The binder covers a largely hydrophobic surface of its target, an Ig-like domain-containing protein, made up of the C-terminal strand and a neighboring stretch that carries valines and an aspartate.

Target sequence: MAAGRAAPPRCRPRLLLPLLLLLLLPAPSDGLGHSAELAFAVEPSDDVAVPGQPVVLGCKVEGTPPVRITWRKNGVELPESTHSTVLANGSLMIRHFLLDGGGGPSDEGDYECVAQNRFGLVVSRKARIQAAILLAV

The starting design is an 85-residue minibinder whose first strand pairs with that terminal strand, while its first two helices contribute side-chain contacts.

Starting sequence: SRRIGFIVIIGRGRVILARTADEAFREMLRIYTQLARRGRFEKARAIEENVMNVFRQERVSRRKLRRYRRAFRRIARYYLRLAAQ

Predicted starting complex, target first:
């Protein structure tokens, strides 16, 4: 159900009574989803990952379709790639978790789920993902 | 080409050098136990696989390998029982 936003001017208390009466009259044009704008049902959690294994970061969003889900790592949007992809349910899958101790690419970082529909955009909590691994030297 | 030790990496900022398999095992068991306590048994198993594979490749004795595997499995069994209560 699509809900249009009113124009930006502030509405102050003296205008609330007329607007409240409008909300009490017969059901308006399906604008009943006051809390159904974008909201996270599942946000990603901090986690530990084993390098070389797949990792899935959860994200589930409720809101007026269509909802576009993308992901950020350390504040930078992650592009679609063979390395990481956004699953149909909105979760991020990293196919082979990468840890490079020589200063190269690493999948460690702070991840955020970003959801957007035509009415707005929301960003999840940051989930810190850290690697753990044993190596022989 | 003889190897002389092990590194336990926990994130980019934490590297622990272990001189013996027992030392490396202890550090990895701590991580394993934290995962098992949180109910993350699939990830705990991945830690166990990593440890056992590296120790096998480095020819850690079979006696030690059996001891380490029993320790991992004892921890998993304990927390699985707690989760079932």
């Amino acid at each position: 159900m699509a809900a249009g936003r009113a124009a930006p001017p502030r509405c102050r208390p003296r205008l609330l009574l007329p607007l409240l009466l409008l909300l009490l009259l017969p059901a308006p044009s399906d604008g009943l989803g006051h809390s159904a704008e974008l909201a996270f049902a599942v946000e990603p959690s901090d986690d530990v990952a084993v390098p070389g294994q797949p990792v899935v970061l959860g994200c589930k969003v409720e809101g007026t379709p269509p909802v576009r889900i993308t992901w950020r790592k350390n504040g930078v949007e992650l592009p679609e790639s063979t390395h990481s992809t956004v699953l149909a349910n909105g979760s991020l899958m990293i196919r082979h978790f990468l840890l490079d101790g020589g200063g190269g690419p690493s999948d460690e970082g702070d991840y955020e789920c970003v959801a957007q529909n035509r009415f707005g955009l929301v960003v999840s909590r940051k989930a810190r993902i850290q690697a753990a691994i044993l190596l022989a030297v | 080409s003889r190897r002389i030790g092990f590194i336990v990496i926990i994130g980019r900022g934490r590297v622990i050098l272990a001189r013996t398999a027992d030392e490396a095992f202890r550090e990895m068991l701590r991580i394993y136990t934290q995962l098992a306590r949180r109910g993350r048994f699939e990830k705990a198993r991945a830690i166990e696989e990593n440890v056992m594979n590296v120790f096998r490749q480095e020819r850690v004795s079979r006696r030690k390998l059996r001891r380490y595997r029993r320790a991992f499995r004892r921890i998993a069994r304990y927390y699985l029982r707690l989760a079932a209560q």

All structures and effects on binding described here come from computational prediction, so they are plausible estimates rather than measurements. Each variant is compared with its parent, the best design up to that point, and every mutation is in the binder.

## Variant 1

Mutation p.Lys43Arg replaces a lysine in the second helix that rests against target Asp47 and forms a salt bridge with it. The change is predicted to be harmful. No reliable complex emerges even though the charge is preserved, which suggests that side-chain shape matters here.

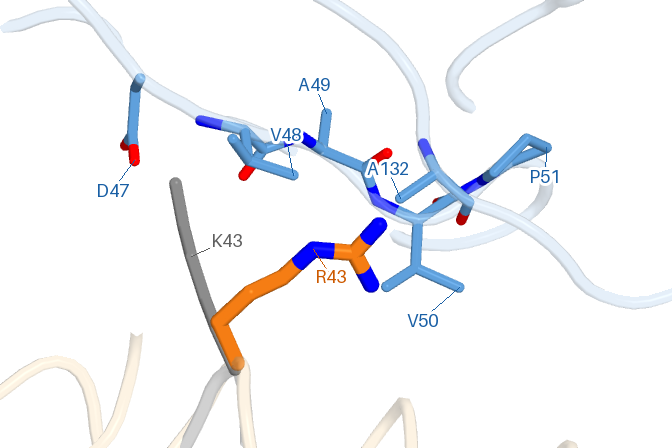
Mutation p.Lys43Arg is overlaid on the parent's pose near target Asp47 and Val50, with the old side chain gray, the new one orange and target residues blue. Here and below, any dashes link polar atoms that lie close in one sampled model; a bond that most other predictions lack is treated as absent in the text.

## Variant 2

Binder Arg3, in the loop before the first strand, lies against target Ala136 and Val137, and p.Arg3Gly removes its side chain. The predicted effect is neutral, and the parent is kept. Glycine makes no lasting contact, so the arginine's packing appears dispensable.

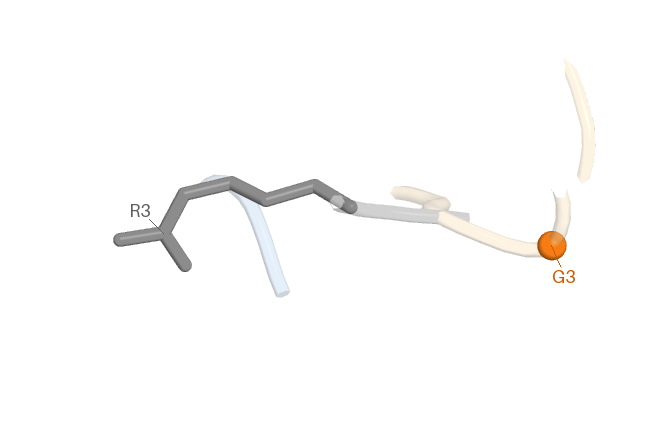
Mutation p.Arg3Gly is shown with the parent overlaid on the variant's pose and no target residue near enough to draw.

## Variant 3

In the first helix, p.Met28Val replaces a methionine that contacts target Ile133 and Leu134. This variant is a poorer predicted binder. It cannot be placed on the target with confidence; short, branched valine may fail to reach these hydrophobic residues, and it also suits a helix less well.

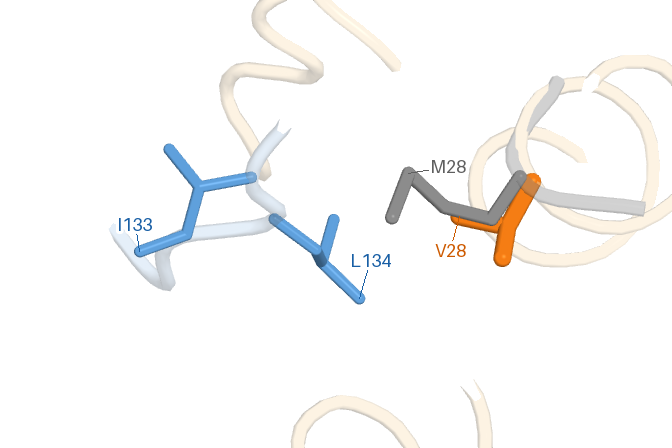
Mutation p.Met28Val is overlaid on the parent's pose beside target Ile133 and Leu134.

## Variant 4

Mutation p.Arg12Asn alters a loop residue whose backbone hydrogen-bonds to target Glu108. It is predicted to be harmless but is not retained. Asparagine only grazes target Glu108, Arg128 and Gln130, implying that the original hydrogen bond contributes little.

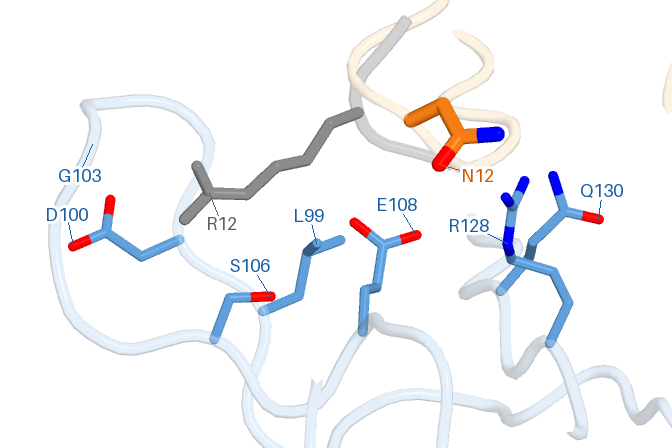
Mutation p.Arg12Asn appears among target residues including Glu108, Arg128 and Gln130.

## Variant 5

Binder Ile31, in the first helix, sits against target Ala132 and is exchanged in p.Ile31Met. The substitution is computed to be unfavorable. With no dependable pose, new contacts cannot be read, but compact isoleucine may fit beside the small alanine better than a longer, more flexible chain.

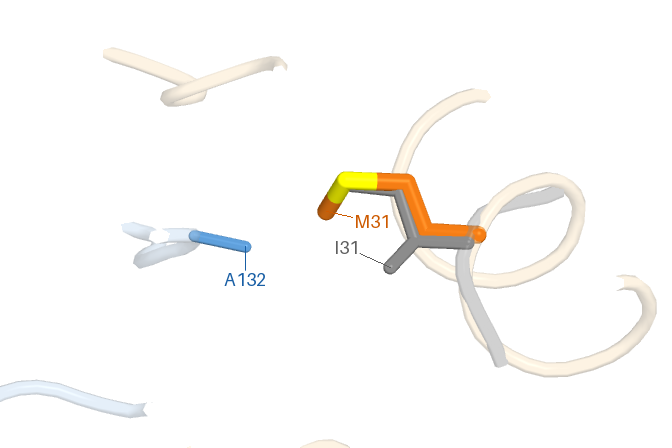
Mutation p.Ile31Met is superimposed on the parent's pose next to target Ala132.

## Variant 6

This variant combines p.Gly5Trp/p.Lys43Gly/p.Asn50Phe. In the parent, Gly5 of the first strand pairs with the backbone of target Val137, Lys43 forms its salt bridge, and Asn50 of the second helix both touches target Leu134 and hydrogen-bonds to its backbone. The combination is predicted to be neutral and is not carried forward.

Tryptophan keeps the backbone bond and adds packing against target Val137, glycine all but loses target Asp47, and phenylalanine meets target Val50, Ile133 and Leu134. Contacts along the helices also rearrange. New hydrophobic packing may offset the lost polar interactions, although the individual effects cannot be separated.

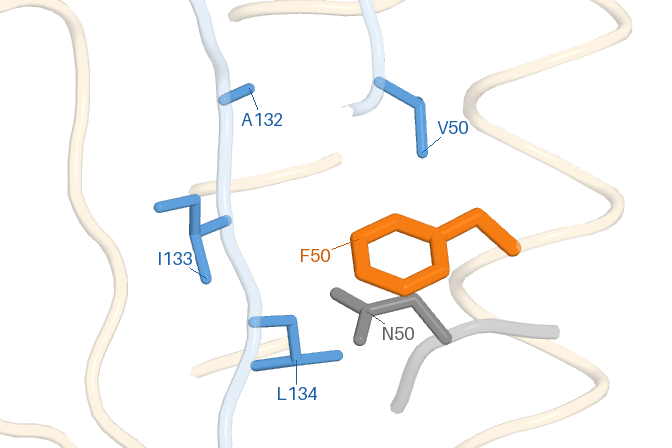
Mutation p.Asn50Phe is shown with target Val50, Ala132, Ile133 and Leu134.

## Variant 7

In the second strand, p.Leu17Phe enlarges a residue that only just reaches target Val137. Predicted binding is essentially unchanged, so the parent stays. The ring now lies against that valine, but extra contact with the target's last residue seems to be worth little.

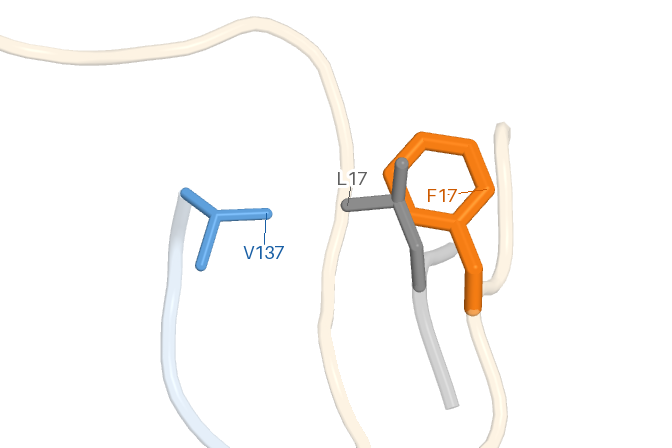
Mutation p.Leu17Phe is drawn beside target Val137.

## Variant 8

Mutation p.Ile7Ala trims a first-strand residue that shares a backbone hydrogen bond with target Leu135 and leans on target Val137. It is predicted to be deleterious, and the bound arrangement becomes uncertain. Alanine can still make backbone bonds, so the likely costs are lost hydrophobic bulk and a weaker tendency to form a strand.

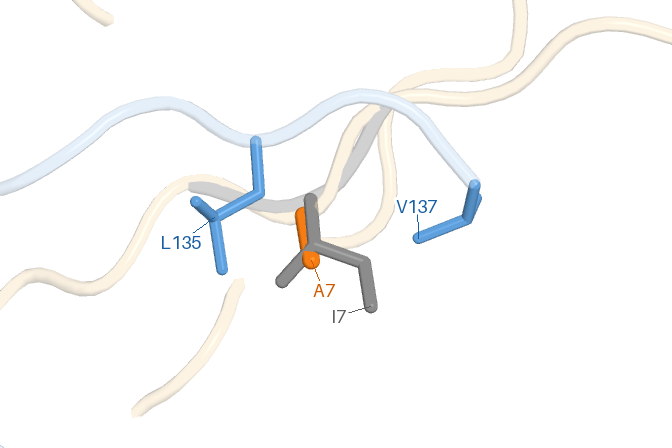
Mutation p.Ile7Ala is overlaid on the parent's pose with target Leu135 and Val137.

## Variant 9

The mutations are p.Arg3Phe/p.Phe6Leu/p.Ala24Glu. Binder Arg3 contacts target Ala136 and Val137, Phe6 in the first strand contacts target Leu134 and Ala136, and Ala24 in the first helix brushes target Leu134. The result is a far poorer predicted binder, with no trustworthy pose. Losing an aromatic ring or introducing a charge beside the target's leucine could be responsible, but neither is tested alone.

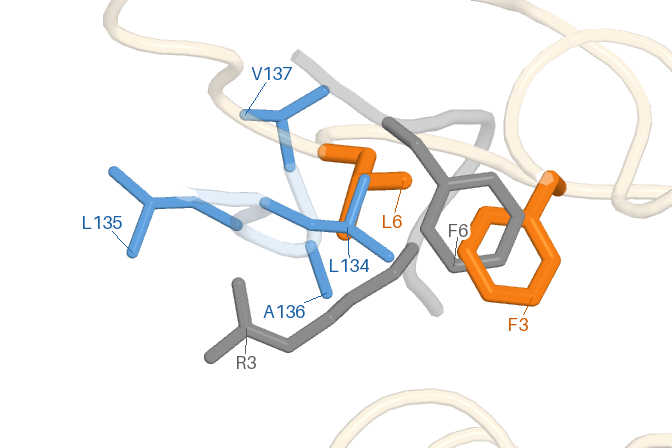
Mutations p.Arg3Phe/p.Phe6Leu are superimposed on the parent's pose along target Leu134 to Val137.

## Variant 10

With p.Lys43Gln, an uncharged amide replaces the lysine that pairs with target Asp47. The mutation is predicted to be beneficial, and this variant becomes the parent. Glutamine rests against the aspartate and hydrogen-bonds to it, while binder Leu35 gains contact with target Val48. Taken with the arginine result, this suggests that fit matters more than positive charge at this position.

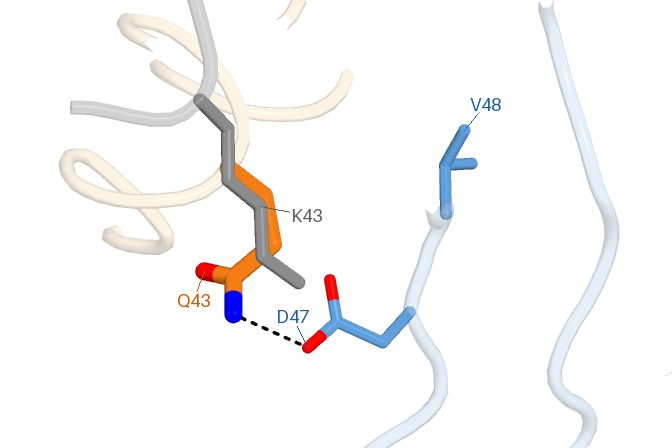
Mutation p.Lys43Gln is shown with target Asp47 and Val48.

## Variant 11

In the loop after the first strand, p.Ile10Asp replaces an isoleucine that scarcely contacts target Ala131. The change is computed to be favorable and joins Gln43 in the parent. Aspartate itself only skims target Ala131 and Ala132. Binder Ile47 gains packing against target Ala132, whereas binder Arg12 loses its hydrogen bond and binder Gln43 its packing against target Asp47. These contacts do not clearly explain the gain; aspartate may simply suit the loop better.

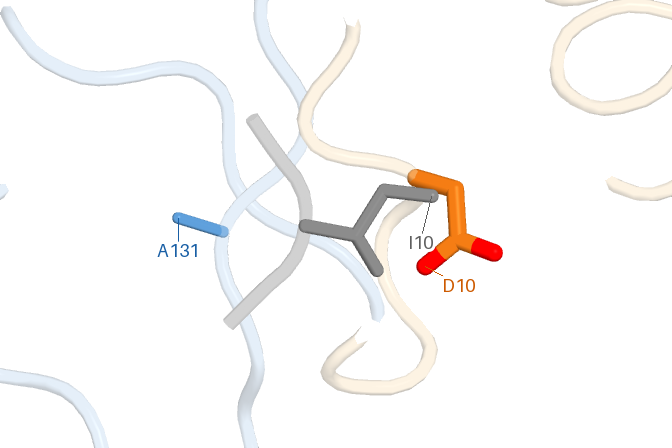
Mutation p.Ile10Asp appears next to target Ala131.

## Variant 12

Mutation p.Ile7Leu puts an isomer in place of the isoleucine that pairs with target Leu135 and touches target Val137. It is predicted to be harmless, and the parent is kept. Leucine preserves both interactions, which, in contrast with alanine, points to a need for hydrophobic bulk more than for a particular branching.

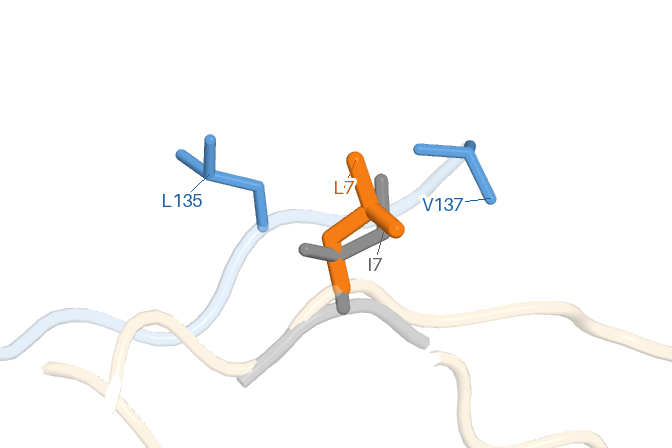
Mutation p.Ile7Leu is drawn with target Leu135 and Val137.

## Variant 13

This variant carries p.Gly5Arg/p.Glu42Ala/p.Val51Ala. Binder Gly5 pairs with the backbone of target Val137; in the second helix, Glu42 has no persistent contact and Val51 lies against target Leu134. The set is predicted to be helpful, and all three mutations are carried forward.

Arginine keeps the backbone bond, while Ala42 and Ala51 lightly touch target Gln53 and Leu134, respectively. Binder Arg12 now reaches target Val48, binder Gln43 trades its hydrogen bond for packing against target Val50 and Gln53, and binder Ala46 leaves target Val50. The second helix may be better seated, but no single mutation can be credited.

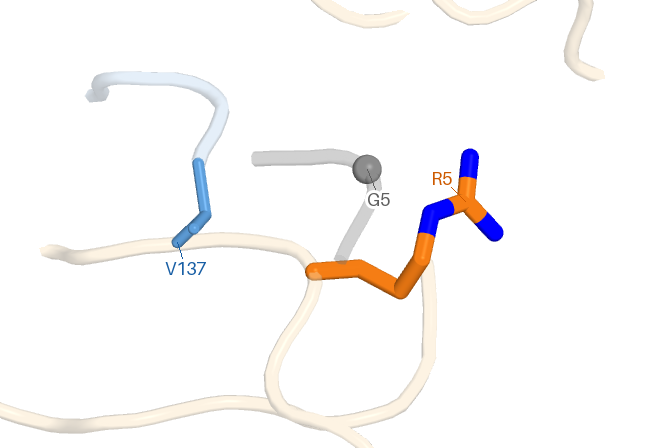
Mutation p.Gly5Arg is shown beside target Val137.

## Variant 14

Mutation p.Ala24Ser adds a hydroxyl to the first-helix alanine at the edge of target Leu134. The variant is a poorer predicted binder. Serine makes the same marginal contact, and binder Arg12 loses its packing against target Val48. A polar group may be unwelcome near the leucine, which would also fit variant 9, where glutamate occupies this position.

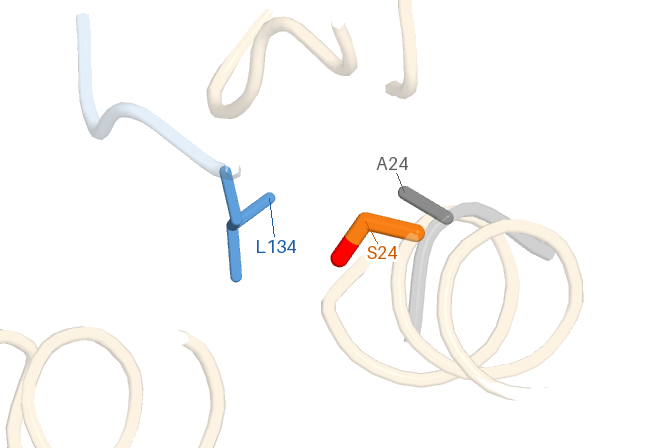
Mutation p.Ala24Ser is drawn near target Leu134.

## Variant 15

Binder Glu58, in the second helix, rests against target Ala136, and p.Glu58Leu makes it hydrophobic. This is predicted to be strongly deleterious. Leucine holds no stable contact with the target. That loss alone hardly explains so large an effect, and the glutamate may also help to position the helix.

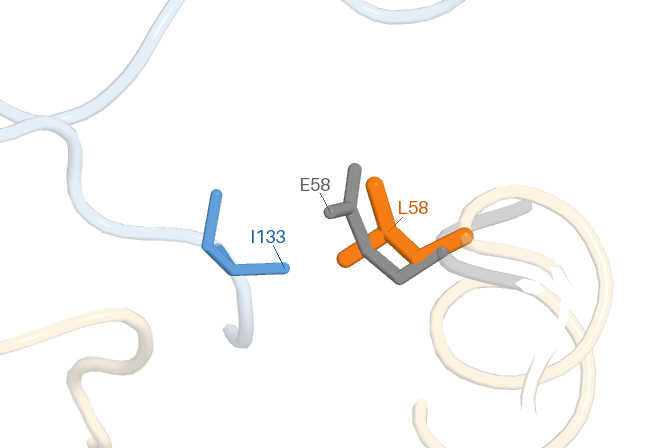
Mutation p.Glu58Leu is shown near target Ile133, with the parent overlaid on the variant's pose.

## Variant 16

Mutation p.Asn50Asp replaces the asparagine that touches target Leu134 and hydrogen-bonds to its backbone. It is computed to be highly unfavorable, leaving no convincing model of the complex. Aspartate is similar in size, but its side chain cannot donate a hydrogen bond and would probably bury a charge. Unlike the phenylalanine of variant 6, it offers no hydrophobic packing in return.

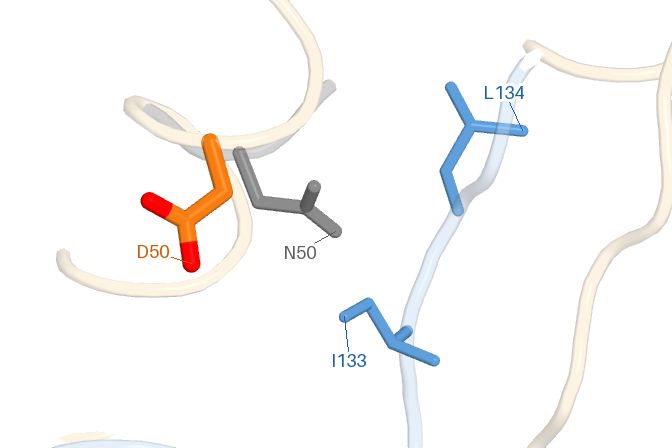
Mutation p.Asn50Asp is overlaid on the parent's pose beside target Ile133 and Leu134.

## Variant 17

Along the second helix, p.Ala46Val/p.Asn50Arg/p.Val54Ala changes the alanine contacting target Gln53, the asparagine bonded to target Leu134, and the valine contacting target Leu134 and Ala136. Together they are predicted to be very harmful.

The binder shifts on the target: its Val46 finds no steady partner, its Arg50 merely grazes target Leu135 to Val137, and its Ala54 meets target Leu135. Contacts with target Val48, Val50 and Ala132 are lost elsewhere. A long, charged residue at binder position 50 is a plausible cause, though the other mutations may contribute.

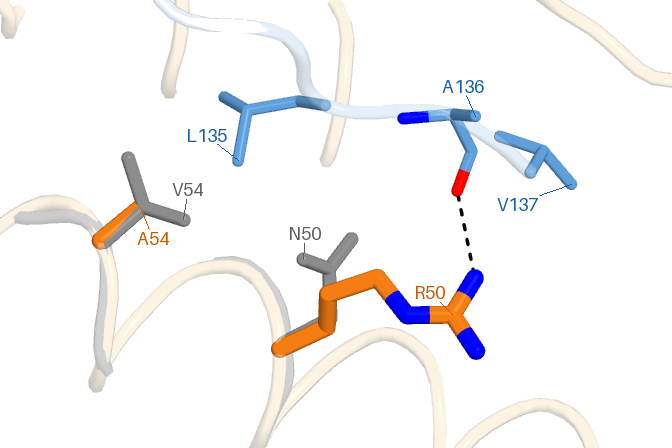
Mutations p.Asn50Arg/p.Val54Ala appear with target Leu135, Ala136 and Val137, with the parent overlaid on the variant's pose.

## Variant 18

In the same helix, p.Ala46Val/p.Ile47Asn/p.Glu58Met alters the alanine against target Gln53, the isoleucine against target Val50 and Ala132, and the glutamate against target Ala136. This variant is a much poorer predicted binder and has no well-defined placement. Asparagine may disrupt a hydrophobic contact, but replacing binder Glu58 is already costly in variant 15, so the cause is unresolved.

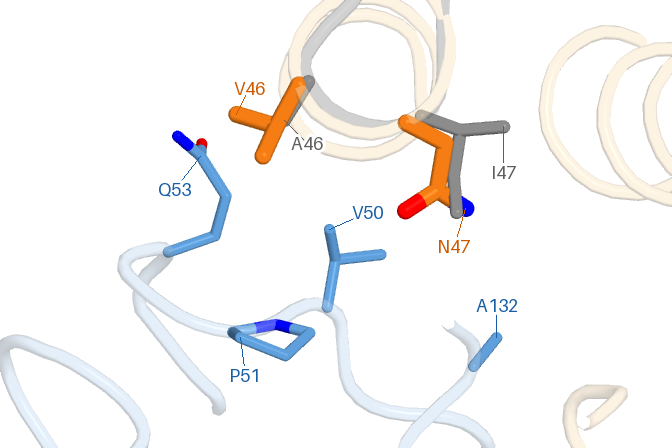
Mutations p.Ala46Val/p.Ile47Asn are superimposed on the parent's pose near target Val50, Gln53 and Ala132.

## Variant 19

The mutations are p.Asp10Tyr/p.Met28Trp/p.Ile47Leu. Binder Asp10 skims target Val48, Ala131 and Ala132, binder Met28 contacts target Ile133 and Leu134, and binder Ile47 spans target Val50 and Ala132. The combination is computed to be strongly unfavorable.

Tyrosine settles against target Val48 and Ala132, and tryptophan against target Ala132 to Leu134, while leucine keeps only target Val50. Binder Phe6 gains contact with target Ala136, but binder Gln43 and Asn50 lose packing, and binder Arg12 leaves target Val48 and lies near the like-charged target Arg128. The large rings may gain their contacts by displacing better-fitting neighbors.

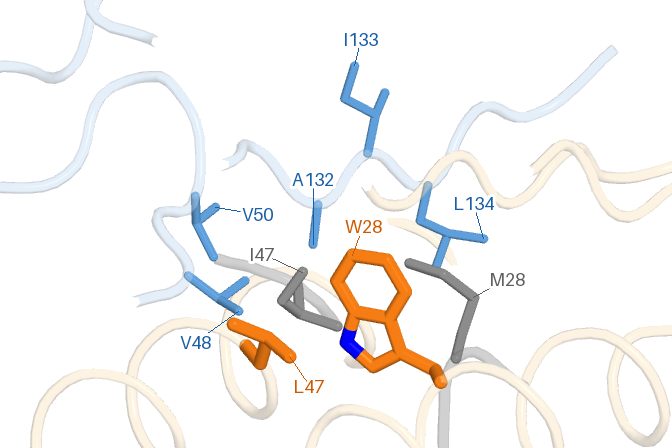
Mutations p.Met28Trp/p.Ile47Leu are shown with target Val48, Val50 and Ala132 to Leu134.

## The resulting design

The best design overall is variant 13, which carries p.Gly5Arg/p.Ile10Asp/p.Glu42Ala/p.Lys43Gln/p.Val51Ala. It is a far better predicted binder than the starting design, and its interface is modelled with confidence.

Final sequence: SRRIRFIVIDGRGRVILARTADEAFREMLRIYTQLARRGRFAQARAIEENAMNVFRQERVSRRKLRRYRRAFRRIARYYLRLAAQ

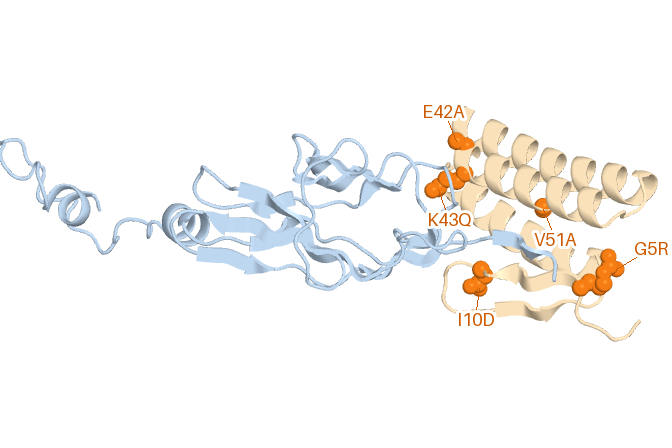
The whole final complex is shown with the target pale blue, the binder pale orange and side chains that differ from the start as orange spheres.

## What the predictions favor

The predictions favor a binder that pairs with the target's terminal strand and surrounds its hydrophobic side chains. Binder residues 5, 7, 9 and 11 make backbone hydrogen bonds to target Val137, Leu135, Ile133 and Ala131, respectively. Position 5 accepts varied side chains, whereas position 7 prefers the bulk of isoleucine or leucine. Target Leu134 is enclosed by binder Phe6, Met28, Val54 and Phe55, with the uncharged amide of binder Asn50 bonding to its backbone. Single substitutions support keeping binder Ala24, Met28, Ile31 and especially Asn50 and Glu58.

On the neighboring stretch, hydrophobic binder Ile47 bridges target Val50 and Ala132, and binder Arg38 and Arg40 form salt bridges with target Asp47, although none of these is tested alone. Glutamine is preferred over lysine or arginine at binder position 43, and aspartate over isoleucine at position 10. The predictions argue against adding charge or polarity beside target Leu134, shrinking the hydrophobic residues at positions 7 and 28, and assuming that a larger side chain helps merely because it touches more of the target.